# Tuning a minibinder against a Pantoea DUF2541 family protein

The starting design is a 68-residue, three-helix minibinder that lays its second helix across the strands and neighbouring loops of the target, a DUF2541 family protein from Pantoea. All structures and binding effects here are computed rather than measured.

Target sequence: MLKKIILITSLIGLSAPAFAATQCGPFNLRTDKSGWFSVNGERAKTQKITFSKEKGDYANATVKLLVKNSKAPGMVDMELTNLEGKGLLRAQIVRTSQSQIRIRGLYDCEPAK

Starting binder: QNLTKSDKEALRYFMEDMEEEDPEEAYLKFMYNLEEQEKESKNPEVRERAKLLKKHSREEYRRFIAQQ

Folding the sequences together gives this model.
């Protein structure tokens, strides 16, 4: 009985923070209830999340996203790197021709309101 | 089924990405991008180009993996 109470208390004390909605330049990033990312309301096609500390610690994580391009048919490759809660977003279009100017953006991230 | 110069350049970008990144991630990224172009482009030439590039990208991916 006492061991179960201690274990429950320990699990409660380790609640992982939810990903706070985040603005990185022109891109608004947020997650749904299941933790799946959307960028400006567009659900990511793929995502890969790597935590550099504890699992679920988004203040120390790399989030790789593939999302639809809102301006032309195609995809945008995005990488959010959070270190100690400070985020940087790299975004670039996926290219299939030289005429597609690779648009590379680096954006500091701030909490979204 | 002749590849244009532009098509060959697109495949070159893809092959460079396979060498610089996880090849499976590079392949999926390139394929999803072409799927969106094939499904959503209003230009039939772009749609057909995307279809052709998907076929060749699959072949190049298979060759790359076989050499690992």
């Amino acid at each position: 009985m006492l061991k179960k109470i201690i274990l429950i208390t320990s699990l409660i004390g380790l609640s992982a923070p939810a990903f706070a909605a985040t603005q990185c330049g022109p891109f608004n990033l947020r997650t749904d209830k299941s933790g799946w990312f959307s960028v400006n309301g567009e659900r990511a096609k793929t995502q890969k999340i790597t935590f550099s500390k504890e699992k679920g610690d988004y203040a120390n994580a790399t989030v790789k996203l593939l999302v639809k391009n809102s301006k032309a048919p195609g995809m945008v490759d995005m990488e959010l790197t959070n270190l100690e809660g400070k985020g940087l977003l790299r975004a670039q279009i996926v290219r299939t021709s030289q005429s597609q100017i690779r648009i590379r953006g680096l954006y500091d991230c701030e909490p979204a309101k | 089924q002749n590849l244009t110069k532009s098509d060959k350049e697109a495949l070159r970008y893809f092959m460079e990405d396979m060498e610089e990144e996880d090849p499976e991630e590079a392949y999926l990224k390139f394929m999803y991008n072409l799927e969106e172009q094939e499904k959503e482009s209003k230009n039939p030439e772009v749609r057909e180009r995307a279809k052709l590039l998907k076929k060749h990208s699959r072949e190049e991916y298979r060759r790359f993996i076989a050499q690992q």

Along helix 2, binder Glu25 forms salt bridges with target Lys48 and Lys64, and binder Lys29 pairs with target Asp77. Binder Tyr32 lies on the strands, while binder Asn33 hydrogen bonds to the backbone of target Met75. The target loop carrying Thr96 and Gln98 touches all three helices.

Each design is built from, and compared with, the best so far, called the parent sequence.

## Design 1: phenylalanine 30 to leucine, serine 41 to leucine

These changes appear to impair predicted binding. Binder Phe30 rests against target Thr96, whereas binder Ser41, in a loop, only grazes target Pro73. Leucine may cover the threonine less well than a broad ring does, but the variant has no reliable placement, and either change could be responsible.

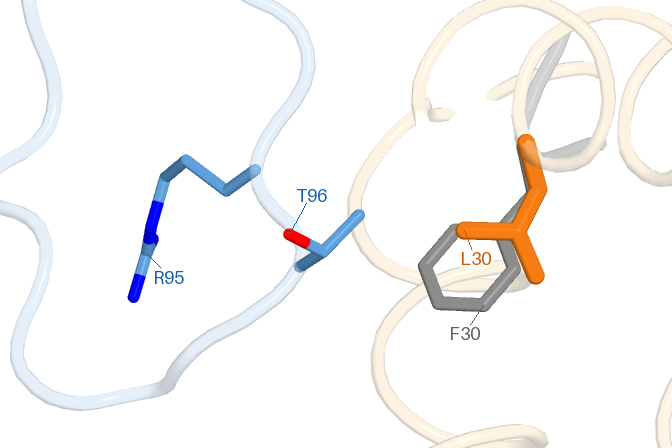
Phenylalanine 30 to leucine, with the old side chain gray, the new one orange, and target Arg95 and Thr96 blue. Only one of the repeated predictions is pictured each time, with dashes for its possible hydrogen bonds; the description keeps to bonds found in a majority of the models.

## Design 2: glutamate 9 to leucine, lysine 29 to tyrosine

This pair is evaluated next, and the result is predicted to bind far more loosely than the parent sequence. Binder Lys29 runs its hydrocarbon stem over target Leu66 and Val94 and offers its charge to target Asp77. Tyrosine cannot make that salt bridge, which may be why no convincing pose emerges. Binder Glu9 only brushes target Gln98, so it seems the less likely cause.

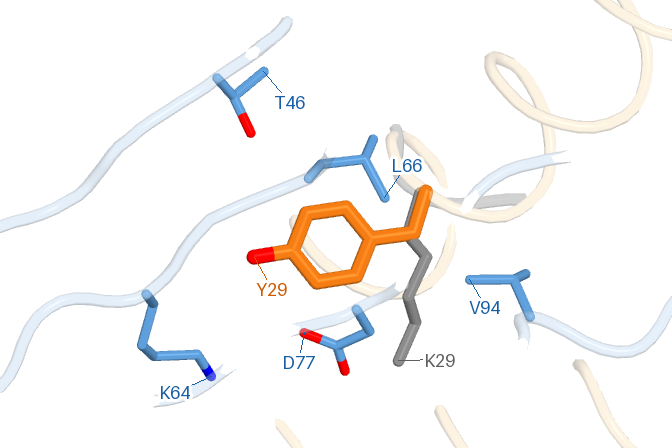
Lysine 29 to tyrosine, near target Leu66, Asp77 and Val94.

## Design 3: tyrosine 13 to glutamine, asparagine 33 to leucine

When these changes enter the parent sequence, predicted binding is greatly weakened, and the pose becomes uncertain. Binder Tyr13, on helix 1, leans on target Gln98 and hydrogen bonds to it. Binder Asn33 nestles among target Gly74, Met75 and Val94. Leucine is similar in size but has no amide to bond with the target backbone. Losing either the ring or the amide could matter.

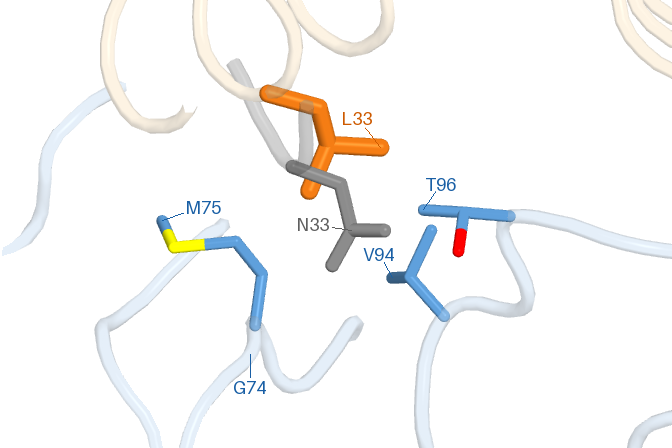
Asparagine 33 to leucine, among target Gly74, Met75, Val94 and Thr96.

## Design 4: glutamate 36 to tyrosine, arginine 49 to histidine

When you put these into the binder, predicted affinity falls sharply. Binder Glu36 sits against target Lys68, Gly74 and Met75, and binder Arg49 reaches from helix 3 to hydrogen bond with the backbone of target Thr96. Tyrosine may be too bulky and histidine too short, though there is no dependable structure to check this against.

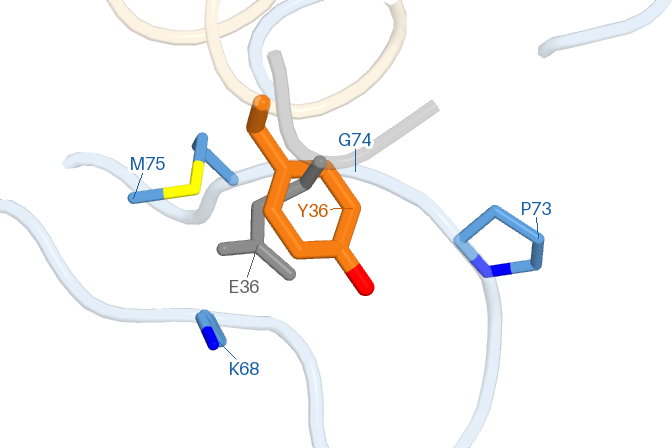
Glutamate 36 to tyrosine, beside target Lys68, Gly74 and Met75.

## Design 5: asparagine 33 to leucine, glutamate 59 to lysine

Carrying these changes, the binder is predicted to be severely impaired and cannot be placed with confidence. Binder Glu59, on helix 3, has no lasting contact with the target. Leucine at binder position 33 has now fared badly with different companions, which suggests that the asparagine's hydrogen bond matters, although the charge reversal could also contribute.

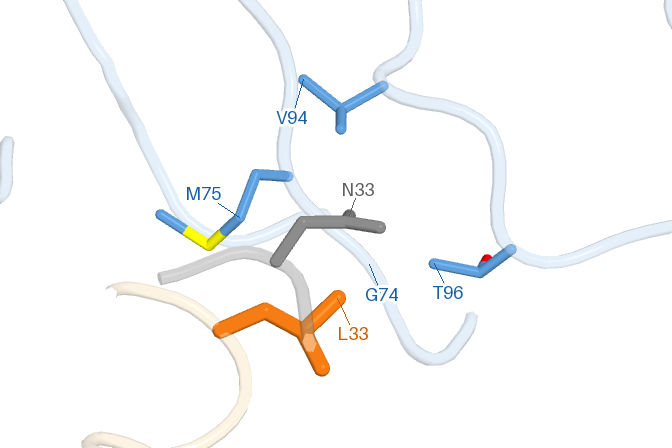
Asparagine 33 to leucine, with target Met75, Val94 and their neighbours.

## Design 6: glutamate 9 to glutamine, glutamine 37 to proline

This combination appears to damage modelled binding badly, leaving no trustworthy pose. Binder Gln37 touches target Pro73 and hydrogen bonds to target Thr96. Proline gives up that bond and tends to break helices, so it is a likelier explanation than the mild change at binder position 9.

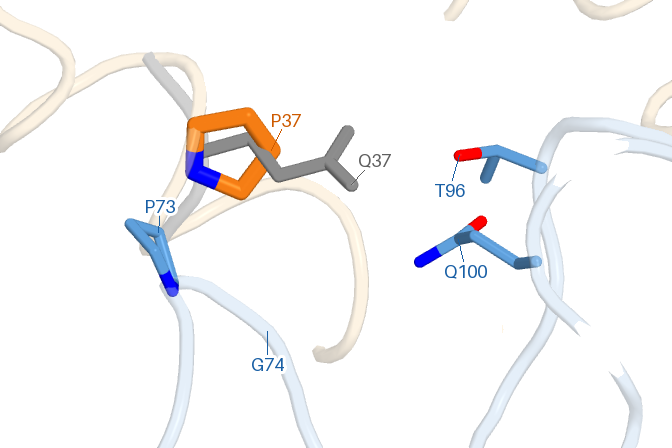
Glutamine 37 to proline, overlaid on the parent's pose near target Pro73 and Thr96.

## Design 7: tyrosine 13 to phenylalanine, glutamate 36 to aspartate

With this pair under evaluation, the result is a tighter predicted binder, and it becomes the parent sequence. Binder Phe13 gives up the hydrogen bond to target Gln98 but lies along the target loop from Arg95 to Gln98.

Where binder Glu36 merely rested on the surface, Asp36 forms a salt bridge with target Lys68 and a hydrogen bond to the backbone of target Gly74. Binder Glu40 also gains a salt bridge to that lysine. The shorter acid seems to position its charge better, but the gain cannot be assigned to either change alone.

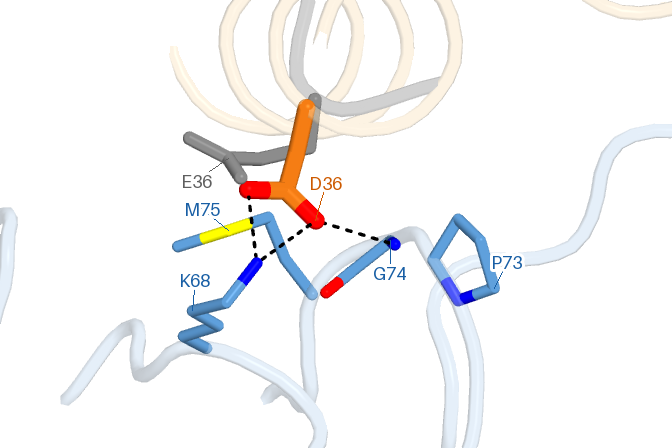
Glutamate 36 to aspartate, beside target Lys68, Pro73, Gly74 and Met75.

## Design 8: alanine 10 to asparagine, glutamate 59 to lysine

When these are introduced into the new parent sequence, predicted binding is much weaker, with no clear docking position. The methyl group of binder Ala10, on helix 1, sits against target Thr96, where a larger, polar side chain may not fit. Binder Glu59 lies outside the interface, though an indirect effect remains possible.

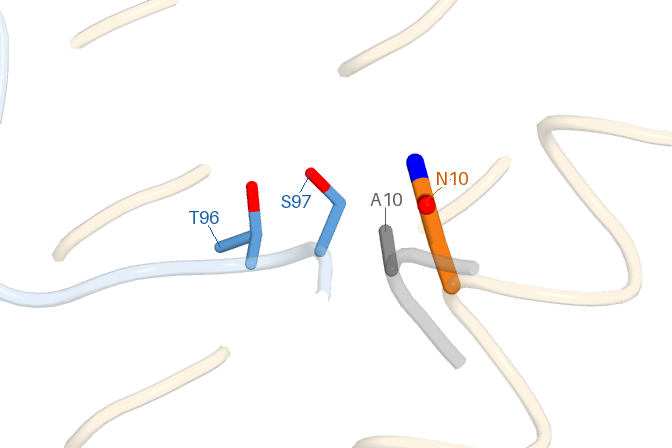
Alanine 10 to asparagine, next to target Thr96 and Ser97.

## Design 9: alanine 10 to asparagine, asparagine 33 to tyrosine

When you make both changes, expected affinity drops steeply and the pose is unresolved. Both enlarge binder residues already in contact: Ala10 with target Thr96, and Asn33 with target Met75 and Val94. Crowding is plausible at either site, and tyrosine also removes the amide that bonds to the target backbone.

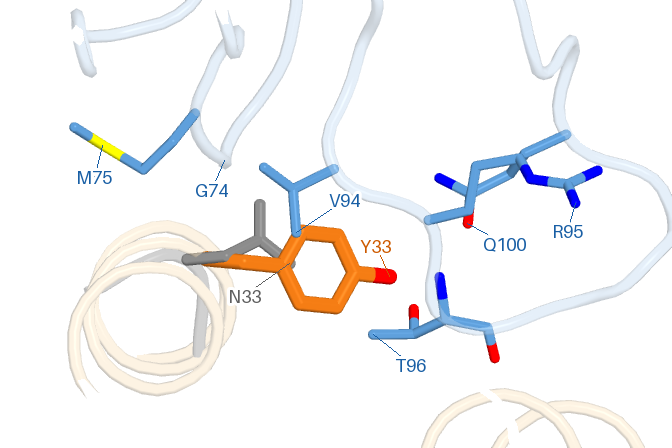
Asparagine 33 to tyrosine, overlaid on the parent's pose among target Met75, Val94 and Thr96.

## Design 10: serine 6 to alanine, tyrosine 32 to lysine

With these changes aboard, the binder is far poorer in computed binding. Binder Tyr32 covers target Lys45, Thr46 and Leu66. Lysine removes that flat surface and would bring a positive charge near a target lysine. This seems more costly than altering binder Ser6, which hardly reaches target Thr96, but the modelled complex is too uncertain to confirm it.

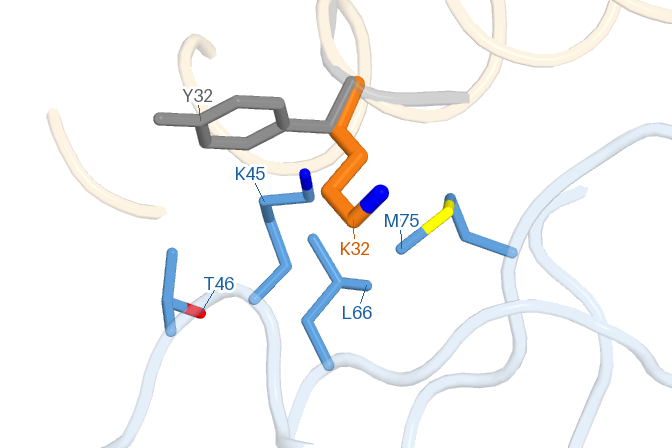
Tyrosine 32 to lysine, overlaid on the parent's pose by target Lys45, Thr46 and Leu66.

## Design 11: glutamate 9 to glutamine, aspartate 36 to glutamate

These changes appear to reduce predicted binding. In the current parent sequence, binder Glu9 hydrogen bonds to the backbone of target Gln98, and glutamine keeps the contact without the bond. Binder Glu36 again just rests on the surface, losing the polar links to target Lys68 and Gly74. The binder also loses the Glu40 salt bridge and the contact between Phe13 and target Thr96. This supports a preference for the shorter acid, without isolating it.

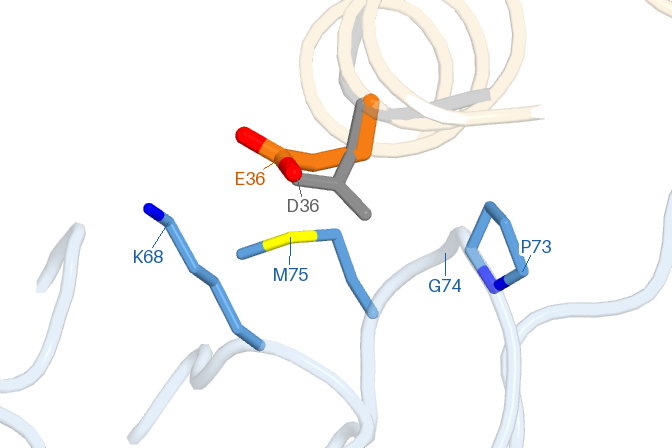
Aspartate 36 to glutamate, near target Lys68, Gly74 and Met75.

## Design 12: glutamate 25 to tyrosine, phenylalanine 30 to serine

Evaluating this pair gives a far looser predicted binder with no settled pose. Tyrosine removes the charge that binder Glu25 offers target Lys48, and serine removes the ring that binder Phe30 holds against target Thr96. Either loss could explain the result.

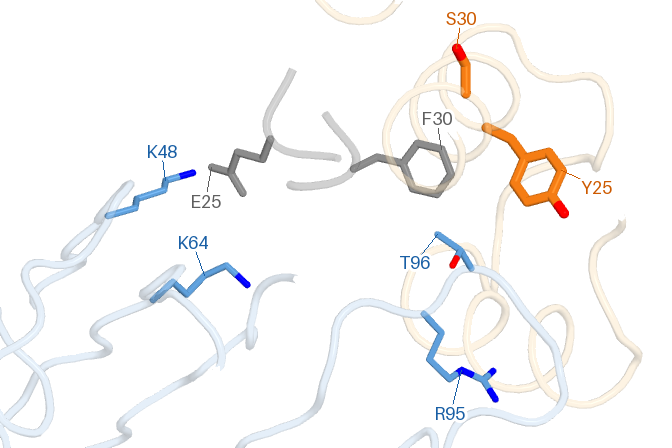
Glutamate 25 to tyrosine and phenylalanine 30 to serine, overlaid on the parent's pose with target Lys48, Lys64, Arg95 and Thr96.

## Design 13: phenylalanine 13 to glutamine, lysine 29 to alanine

When these go into the parent sequence, modelled binding is greatly weakened. Binder Gln13 makes no steady contact with the loop the ring covered, and binder Ala10 loses target Thr96. Binder Ala29 still touches target Leu66 and Val94 but cannot pair with target Asp77. Binder Asn33 trades its hydrogen bond to target Met75 for bonds to target Val94 and Thr96, a rearrangement that apparently fails to compensate.

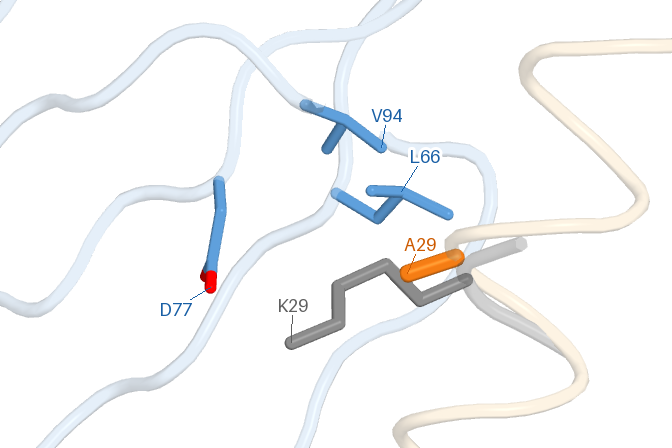
Lysine 29 to alanine, facing target Leu66, Asp77 and Val94.

## Design 14: aspartate 17 to glutamine, glutamate 25 to aspartate

When you put these into the binder, predicted affinity rises substantially, and this becomes the parent sequence. Binder Asp25 keeps the salt bridge to target Lys48, and binder Asp22, in the preceding loop, now joins it. Binder Leu28 gains contact with target Thr46, as does binder Tyr32 with target Met75, although binder Arg49 loses its hydrogen bond to target Thr96.

The shorter acid may let helix 2 settle closer to the strands. Binder position 17 has no steady target contact before or after, so contacts do not explain whatever it contributes.

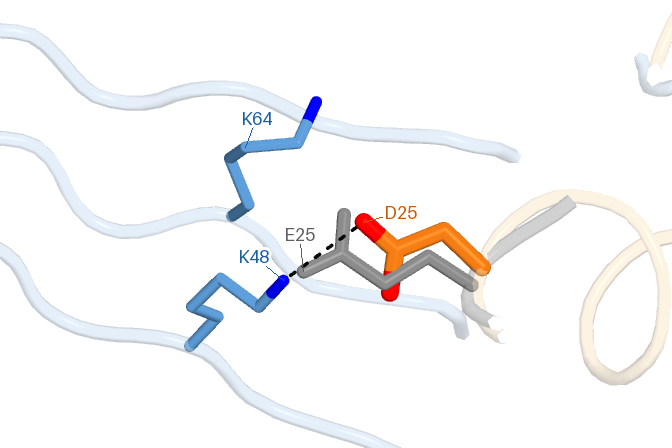
Glutamate 25 to aspartate, beside target Lys48 and Lys64.

## Design 15: phenylalanine 30 to leucine, glutamate 40 to lysine

Carrying this pair, the binder is predicted to bind much worse than the new parent sequence, and its placement is unreliable. Binder Glu40 touches target Pro73 and pairs with target Lys68, so lysine would probably turn attraction into repulsion. Leucine at binder position 30, beside target Thr96, also appeared in design 1 and may share the blame.

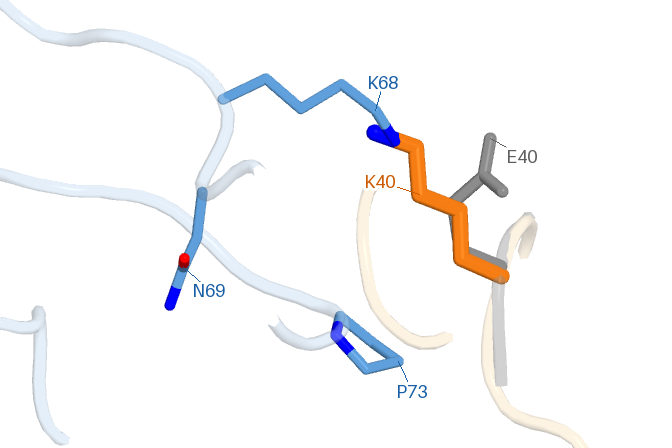
Glutamate 40 to lysine, overlaid on the parent's pose near target Lys68, Asn69 and Pro73.

## Design 16: aspartate 25 to tyrosine, aspartate 36 to phenylalanine

These changes appear to impair predicted binding severely. Both rings find partners: binder Tyr25 touches target Lys64 and hydrogen bonds to target Asp77, while binder Phe36 lies on target Lys68, Pro73 and Gly74. However, the aspartates' salt bridges disappear, as do the hydrogen bonds from binder Asn33 to target Met75 and Thr96. Aromatic contact seems a poor substitute for that polar network.

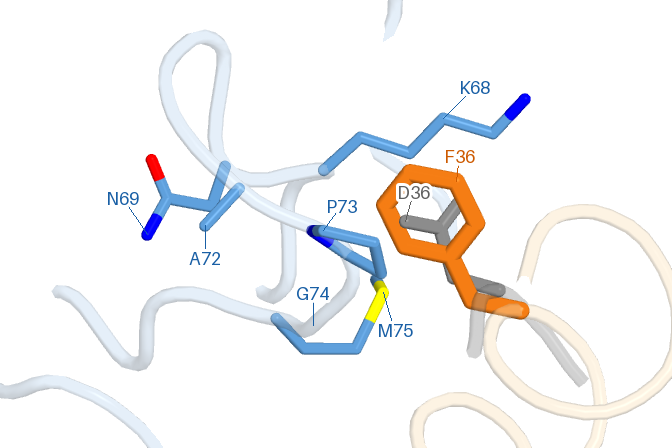
Aspartate 36 to phenylalanine, against target Lys68, Pro73 and Gly74.

## The resulting binder

Design 14 is the best overall, with a confidently modelled interface and far better predicted binding than the start. It carries tyrosine 13 to phenylalanine, aspartate 17 to glutamine, glutamate 25 to aspartate and glutamate 36 to aspartate.

Final binder: QNLTKSDKEALRFFMEQMEEEDPEDAYLKFMYNLEDQEKESKNPEVRERAKLLKKHSREEYRRFIAQQ

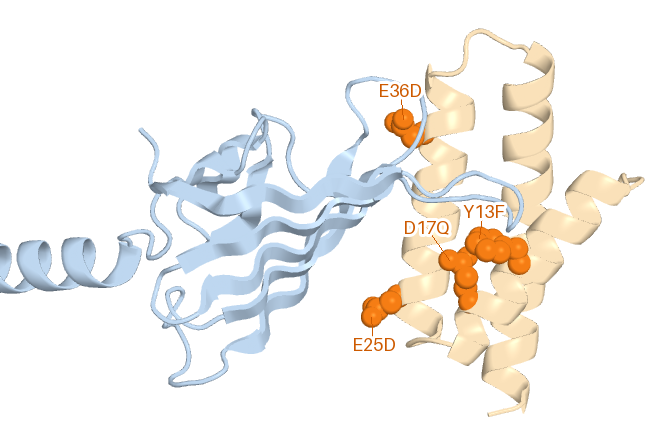
The final complex, with the target pale blue, the binder pale orange and the changed side chains as orange spheres.

## What this target wants

Because changes came in pairs, preferences at single positions are inferences. The predictions favor acids at both ends of the binder's helix 2: Asp22 and Asp25 facing target Lys48, and Asp36 and Glu40 facing target Lys68. At binder positions 25 and 36, they favor aspartate over glutamate.

Between those ends, they favor binder Lys29 for target Asp77, an aromatic binder Tyr32 over the strands, and the small amide of binder Asn33 for the backbone of target Met75. Around target Thr96, they favor nonpolar binder residues: a small Ala10 and the rings of Phe13 and Phe30.

On the binder, the predictions argue against rings at positions 25, 29, 33 and 36, leucine at 30 or 33, lysine at 32 or 40, asparagine at 10, glutamine at 13, and proline within helix 2.